# Fitting a nanobody to the loops of ribosomal protein eL22

A surface made largely of loops poses an awkward chemical problem. Amides, acids and exposed backbone sit beside greasy side chains, and a binder has to cover the greasy parts while replacing the hydrogen bonds that the polar groups made with water. The target here, large ribosomal subunit protein eL22 from Hexamitinae, presented such a surface to a nanobody.

Target sequence: MSKTLKSNFVVDFSAVVSELQVNVNQFVEYLNGKFRVNNRLGRTAQNLQTSINGNLLTLKSETYEFPKSYVRFLVKKFLATANNAAYRDAFRVVAHPKDKNTYVVKADVYNNEEEDKE

Starting nanobody sequence: QVQLVESGGGLVQAGDSLRLSCAASGLTFSTSGMGWFRQAPGREREFVASIGRSGITLYGTDSVKGRFAISRDNAKNTMYLQMNSLKPEDTAVYYCAATEVGPNGDTEQYWGQGTQVTVSS

Predicted starting complex, target first:
Amino acid sequence: MSKTLKSNFVVDFSAVVSELQVNVNQFVEYLNGKFRVNNRLGRTAQNLQTSINGNLLTLKSETYEFPKSYVRFLVKKFLATANNAAYRDAFRVVAHPKDKNTYVVKADVYNNEEEDKE
Amino acid sequence: QVQLVESGGGLVQAGDSLRLSCAASGLTFSTSGMGWFRQAPGREREFVASIGRSGITLYGTDSVKGRFAISRDNAKNTMYLQMNSLKPEDTAVYYCAATEVGPNGDTEQYWGQGTQVTVSS
Repeated sequence: MSKTLKSNFVVDFSAVVSELQVNVNQFVEYLNGKFRVNNRLGRTAQNLQTSINGNLLTLKSETYEFPKSYVRFLVKKFLATANNAAYRDAFRVVAHPKDKNTYVVKADVYNNEEEDKE
Repeated sequence: QVQLVESGGGLVQAGDSLRLSCAASGLTFSTSGMGWFRQAPGREREFVASIGRSGITLYGTDSVKGRFAISRDNAKNTMYLQMNSLKPEDTAVYYCAATEVGPNGDTEQYWGQGTQVTVSS
């Protein structure tokens, strides 16, 4: 039988890796400790396949169907807690305008010269 | 070979100012994210500030925000941390960090050796 993916999602970190002190490998390590299968930790290696191509992270599973919103939740949680929660208001996780399976992570583009004009 | 060299640390009294510098080589500075972390004895390393390639700045705690200012000069491959109104709680080794995207899109983080800042009451 040909293999059939139950889940296949992409997270694009390209816009943030040179703006914040985070990287894709840090998120993969976060997933290894926090990704739940049927609400249980410790099952990531058997159920989640990750691959990195540049700043794109692909999350696949042949065995476990999880919603796209779970991916967004995990990305937001990772970024909100990184570096003593310094980033909690510095990023957005948005749907890709064309690719339905992809989230894009963006840094806020606010700069200090504009703070006085708020 | 990437090198990050901090300077500007020293012993000062509470209320004084210091300016730290981080000179970077062996990386493409203008496209790298830069940051400062600090570590006091017996404590874990703490995020102080970061500045992105686009100039976006972030600060770790409210007590640092408003007293410290991070900046970068891409022509000199140097990042700065202006520290004003220093307090004894700011005593730590301050580390420069850089995040560079490699040829395959991999992200690498580099660290300097640190500079000691000591603030006496």

All the structures and binding effects described here were predicted by computation, and none was measured. Each mutant was made from the best design so far, the current lead, and compared with it. Residues are numbered sequentially along each chain, without an antibody numbering scheme.

## The CDR2 and CDR1 loops

The first mutant, I56R/T57S, put a long cation in place of a branched hydrocarbon in the binder's CDR2 and took a methyl group off its neighbour. The starting design had no reliable placement on the target, so neither old residue had contacts that could be assigned. The mutant came out behind in the prediction. Its placement was also uncertain, which left the loss without a structural explanation.

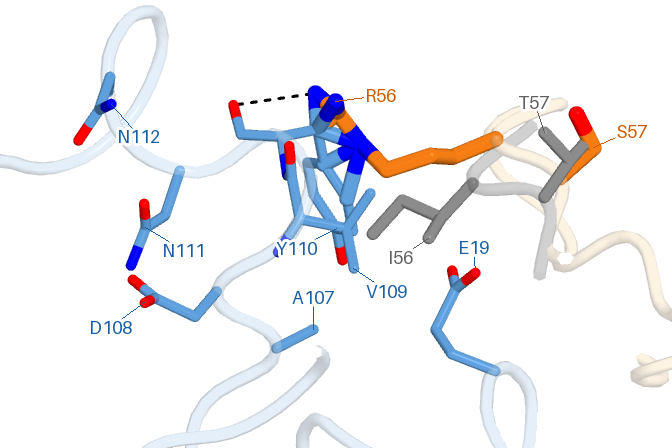
I56R/T57S near target E19, D108, V109 and N112, with old side chains in gray, new ones in orange and target residues in blue. Throughout, dashed lines are the polar contacts of just the one model drawn; the text counts only contacts that most of the models share.

G52R/I56M added a large charged side chain where CDR2 had none, and swapped isoleucine for the more flexible methionine. It scored below the starting design. No dependable contacts emerged, and the effects of the two changes could not be separated.

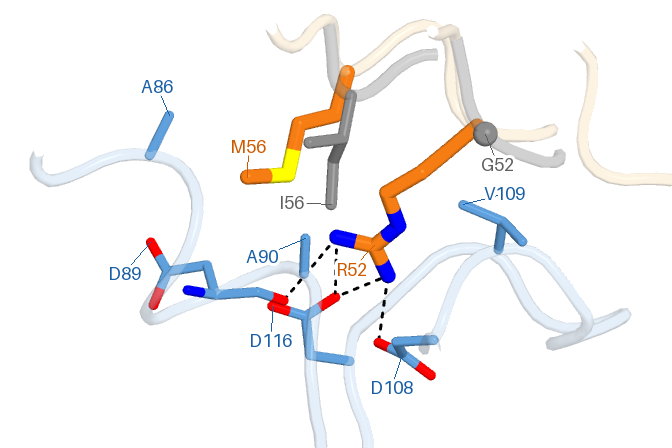
G52R/I56M near target A86, D89, A90 and V109, with the old binder laid onto the new pose.

In G52N/S54N, two small CDR2 residues became asparagines, whose amides can both donate and accept hydrogen bonds. The result was a predicted loss. The model still could not settle on a binding arrangement, so there was no telling whether either amide had a partner.

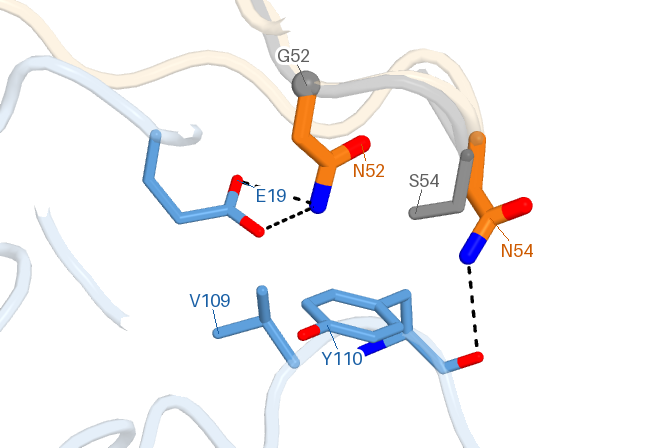
G52N/S54N near target E19, V109 and Y110, with the old binder laid onto the new pose.

S32H/I51Y introduced aromatic rings into the binder's CDR1 and CDR2, again at positions with no known partners. By the model, this mutant was less likely to bind. It offered no trustworthy interface to explain why, and the starting design remained the current lead.

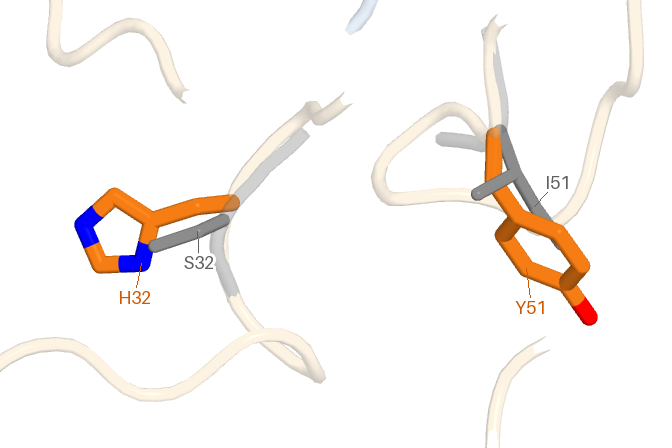
S32H/I51Y with the old binder laid onto the new pose and no target residue close enough to draw.

## The flanks of CDR3

T99L/T107S replaced two CDR3 threonines, whose contacts were likewise unknown. One became a larger, purely hydrophobic leucine, while the other lost a methyl group and kept its hydroxyl. The predicted gain was large, and the nanobody now took up a well-defined position.

Binder L99 lay against target Q21 and V22, while binder S107 touched target V17 and hydrogen-bonded to target N55. Leucine plausibly covered the carbon-rich parts of that loop better, and serine may have fitted more easily beside the valine, although neither change was tested alone. Both were carried forward in the new current lead.

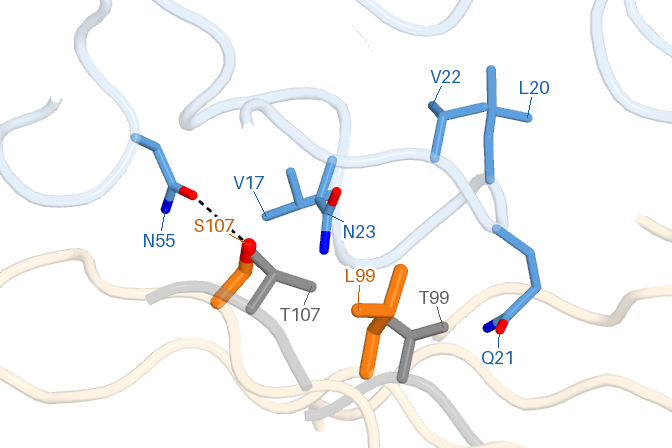
T99L/T107S with target V17, Q21, V22, N23 and N55.

## Around target E19 and Y87

S54R/L58M altered two kinds of CDR2 contact. Binder S54 had hydrogen-bonded to target E19 through both backbone and side chain, and binder L58 had rested on target Y87 and A90. The mutant scored far below the current lead and could no longer be placed reliably. Arginine might look a natural partner for glutamate, but it probably could not reproduce serine's short-range geometry. Methionine's extra flexibility may also have cost something.

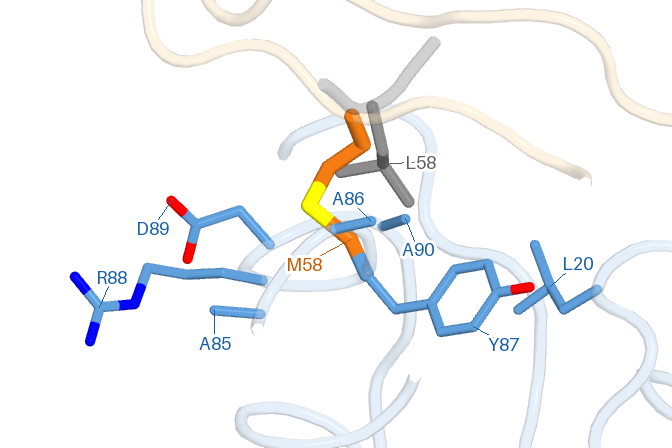
The L58M change with target L20, A86, Y87 and A90.

L58R/A97V put a charge on the binder residue facing target Y87 and A90, and enlarged a CDR3 alanine that had only grazed target Q21. This pair was predicted to be very harmful, and no clear interface survived. Placing a charge against a ring and a methyl group may have cost too much hydration, though crowding by the valine was also possible.

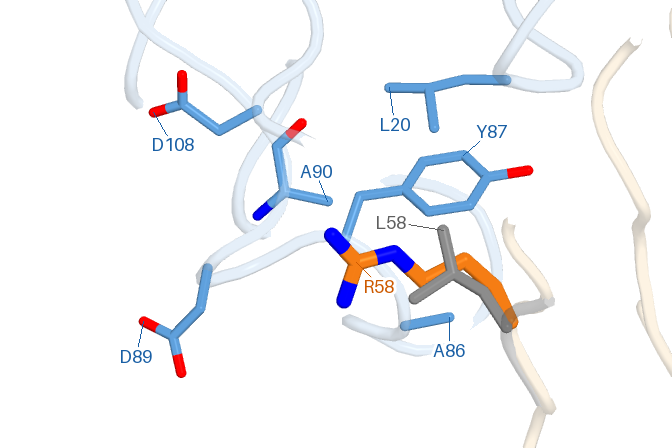
The L58R change near target L20, Y87, D89 and A90, with the mutant laid onto the earlier design's pose.

Next came S50V/R53H. Binder S50 had hydrogen-bonded to target Y87. Binder R53 had formed a salt bridge with target E19 and lain along target S18, holding it through backbone and side-chain hydrogen bonds. The mutant came out far behind in the prediction, with its position in doubt. Valine has no hydroxyl, and histidine is shorter than arginine and mostly neutral, so either change could have removed a useful polar interaction.

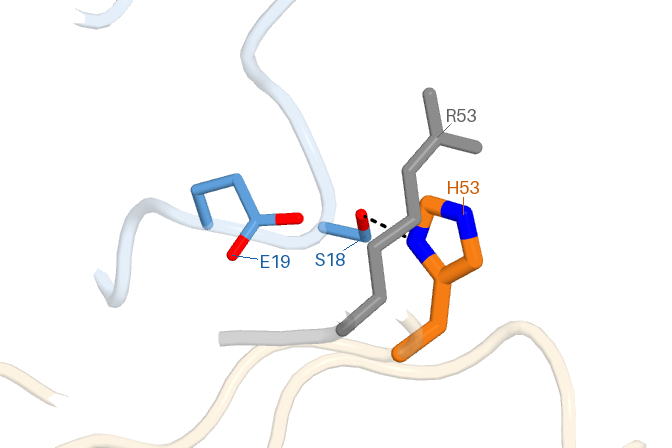
The R53H change beside target S18 and E19.

I56R/E100G replaced a binder isoleucine that had leaned on target V109 and a CDR3 glutamate with no consistent target partner. A large predicted loss followed, and the model lost its clear placement. Arginine was probably a poor match for the valine, in keeping with the earlier loss involving I56R. Glycine could also have loosened CDR3 right beside binder L99.

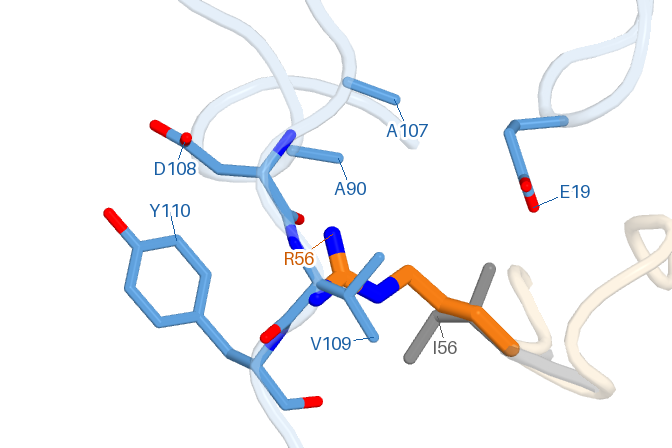
The I56R change near target E19, D108 and V109, with the mutant laid onto the earlier design's pose.

L58F, a single change, gave the binder an aromatic ring where leucine had met target Y87 and A90. It scored above the current lead. F58 kept those partners and also reached target L20 and A86, while binder S50 picked up contact with target Q21.

There were costs elsewhere: binder F37 parted from target Q21, binder F47 left target Y87, and binder R53 lost its side-chain hydrogen bond to target S18. The broader ring apparently filled the hydrophobic patch well enough to outweigh them. L58F joined T99L/T107S in the current lead.

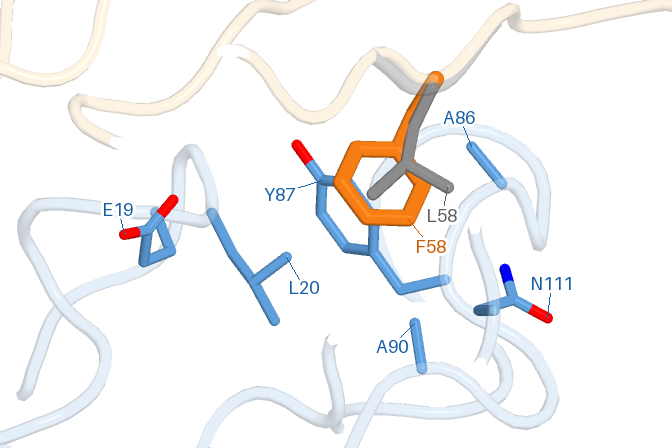
L58F among target L20, A86, Y87 and A90.

## Glycines facing the target loops

G105S added a small polar side chain to a CDR3 glycine whose backbone had hydrogen-bonded to target N55. The change was predicted to be harmless, with no real advantage, and was not kept. S105 only brushed target G54 and N55. Target V17 lost contact with binder S107 but gained it with binder L99, and binder V101 met target S18, so the shifts may have roughly cancelled.

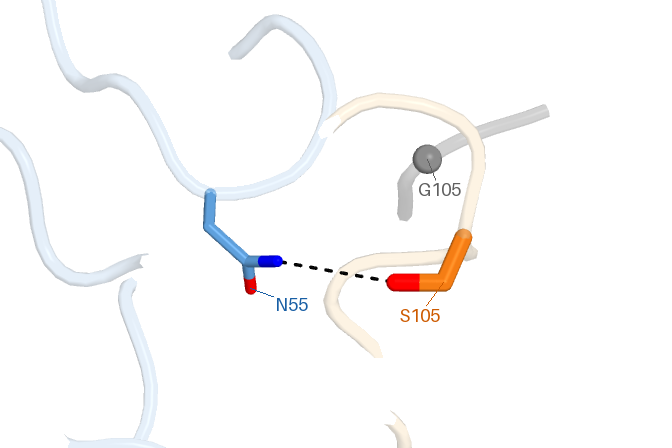
G105S beside target N55.

G52A added just a methyl group in CDR2, where glycine had made glancing contact with target S18 and E19. The model rated this mutant far less likely to bind. A52 pressed on target E19 and binder V101 reached target V17, but backbone hydrogen bonds from binder S54 to target E19 and from binder G60 to target N84 disappeared. The likely reason was that this close approach needed glycine's small size or backbone freedom, and the added packing did not repay the disturbance.

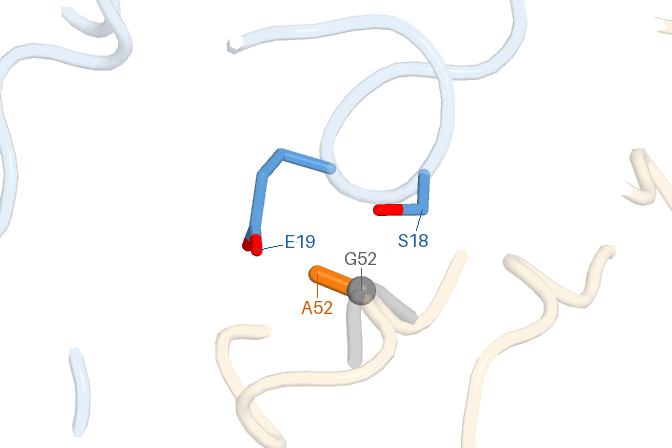
G52A beside target S18 and E19.

G35N placed an amide at a CDR1 position that had been just within reach of target Q21. The predicted loss was large, and no dependable pose remained. Although asparagine can hydrogen-bond with glutamine, there may have been no room here for both side chains.

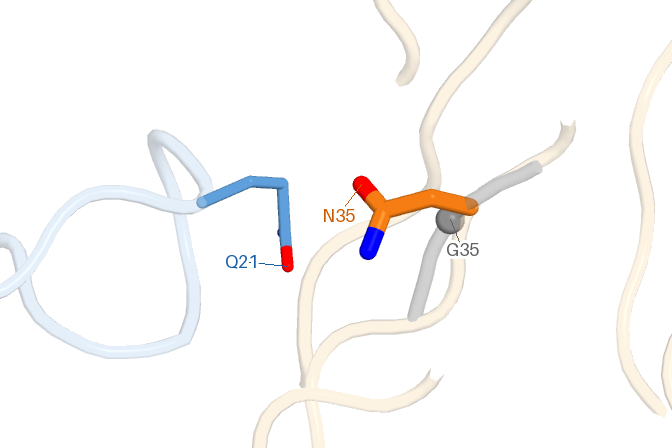
G35N beside target Q21.

## Across the three binding loops

F58D/L99S made two hydrophobic binder residues small and polar. F58 had covered target L20, A86, Y87 and A90, and L99 had stretched along target Q21, V22 and N23. The mutant fell far behind in the prediction and lacked a defined interface. Both changes removed nonpolar surface, and aspartate would be costly to bury in a greasy patch. That was the probable cause, though the share due to each change was unknown.

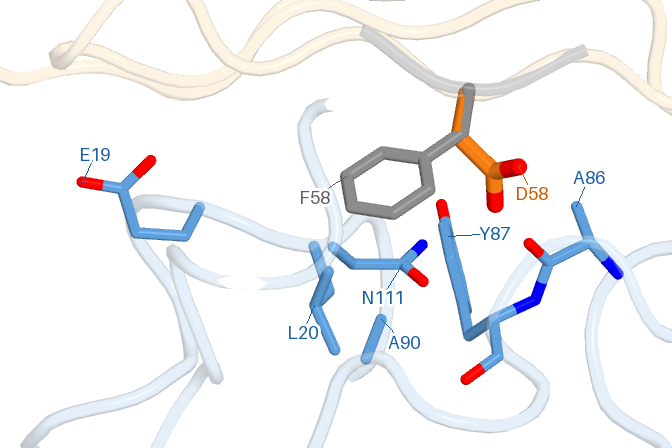
The F58D change near target L20, A86, Y87 and A90, with the mutant laid onto the earlier design's pose.

G105D brought an acid to the CDR3 position whose backbone had bonded to target N55. It scored about level with the current lead, which stayed in place. D105 only skimmed target G54, binder V101 gained contact with target S18, and binder S107 lost its contact with target V17. With serine and aspartate both tolerated, this position probably lay at the rim, where a polar side chain could face water.

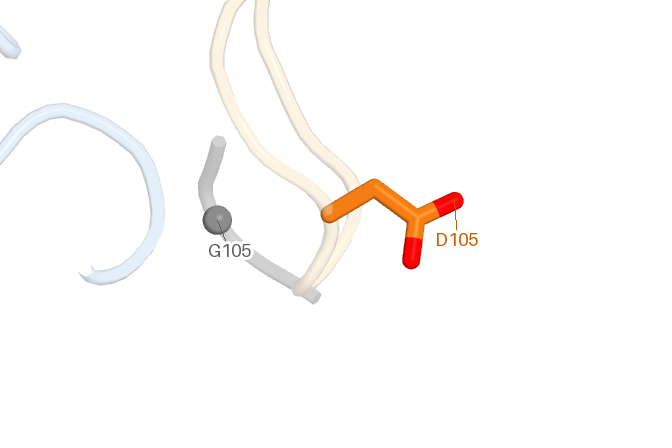
G105D with the old binder laid onto the new pose and no target residue near enough to draw.

S32V/F58L changed a CDR1 serine that had lightly touched target S18, and restored leucine where the binder's ring had spanned target L20, A86, Y87 and A90. The pair was predicted to be very harmful. V32 still hardly met target S18, and L58 reached only target Y87 and A90.

Binder L99 gained contact with target V17, but binder S50 lost its links to target Q21 and Y87, and binder G60 lost its backbone bond to target N84. Giving up the ring probably explained part of the result. Because the loss exceeded the earlier gain from L58F, valine may have contributed too.

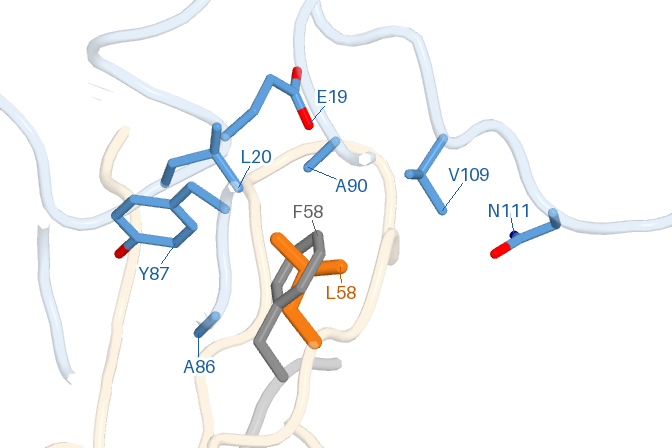
The F58L change among target L20, A86, Y87 and A90.

T31Y/G52S enlarged two binder residues that had made only faint contact with the target, T31 with S18 and G52 with both S18 and E19. It scored far below the current lead, and its position on the target was unresolved. The tyrosine's role could not be isolated, but the outcome agreed with G52A in suggesting that binder position 52 had little tolerance for a side chain.

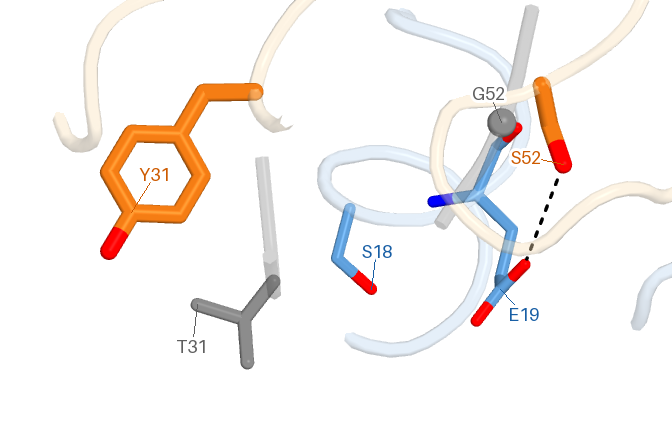
T31Y/G52S with target S18 and E19.

G35P put proline in place of the CDR1 glycine at the edge of target Q21. By the model, the mutant was much less likely to bind, and it gave no reliable contacts. Proline adds bulk, restricts the backbone and removes an amide hydrogen. Since the very different asparagine had also lost heavily, the simplest inference was that this position needed the space or flexibility of glycine.

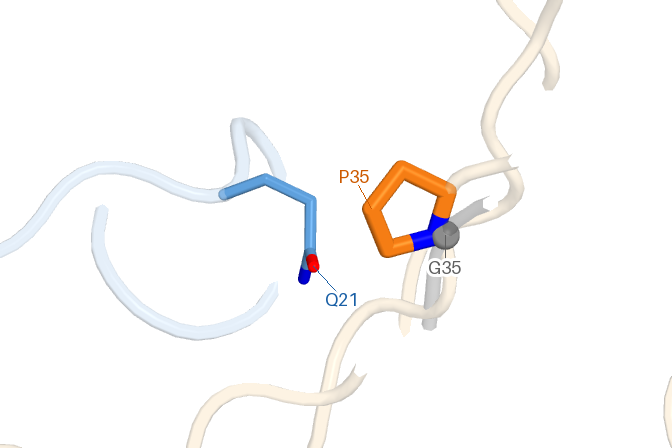
G35P beside target Q21.

## The whole interface

The best design overall was L58F/T99L/T107S, which came out far ahead of the start in the prediction and had a confidently modelled interface.

Final nanobody sequence: QVQLVESGGGLVQAGDSLRLSCAASGLTFSTSGMGWFRQAPGREREFVASIGRSGITFYGTDSVKGRFAISRDNAKNTMYLQMNSLKPEDTAVYYCAALEVGPNGDSEQYWGQGTQVTVSS

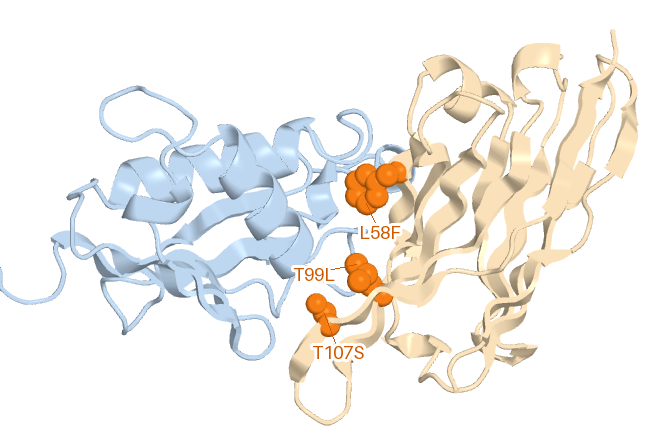
The final complex, with the target in pale blue, the binder in pale orange and the side chains that differ from the start as orange spheres.

The predictions favored hydrophobic anchors surrounded by closely fitted polar contacts. Binder position 58 did best with an aromatic ring against target L20, A86, Y87 and A90, the only gain traced to a single change. In CDR3, leucine at 99 along target Q21 to N23 was favored together with serine at 107 beside target V17 and N55. Binder I56 added packing against target V109 and N112.

Around these, the preferred design kept small hydroxyl side chains at binder positions 50 and 54, for target Y87 and E19, and binder R53 alongside target S18. The evidence for these residues, as for I56, came from paired changes. Other modelled contacts went untested, including those of the framework: binder F37 and F47 on target N83, binder G60 with target N84, and a salt bridge from binder K65 to target E113.

For this target, the predictions argued against charging or shrinking the hydrophobic anchors and against trading short hydrogen-bonding groups for bulk. They also favored leaving binder G35 and G52 as glycine, even though both hardly touched the target. Binder position 105 was more forgiving, accepting a small polar or acidic side chain with no clear predicted gain or loss.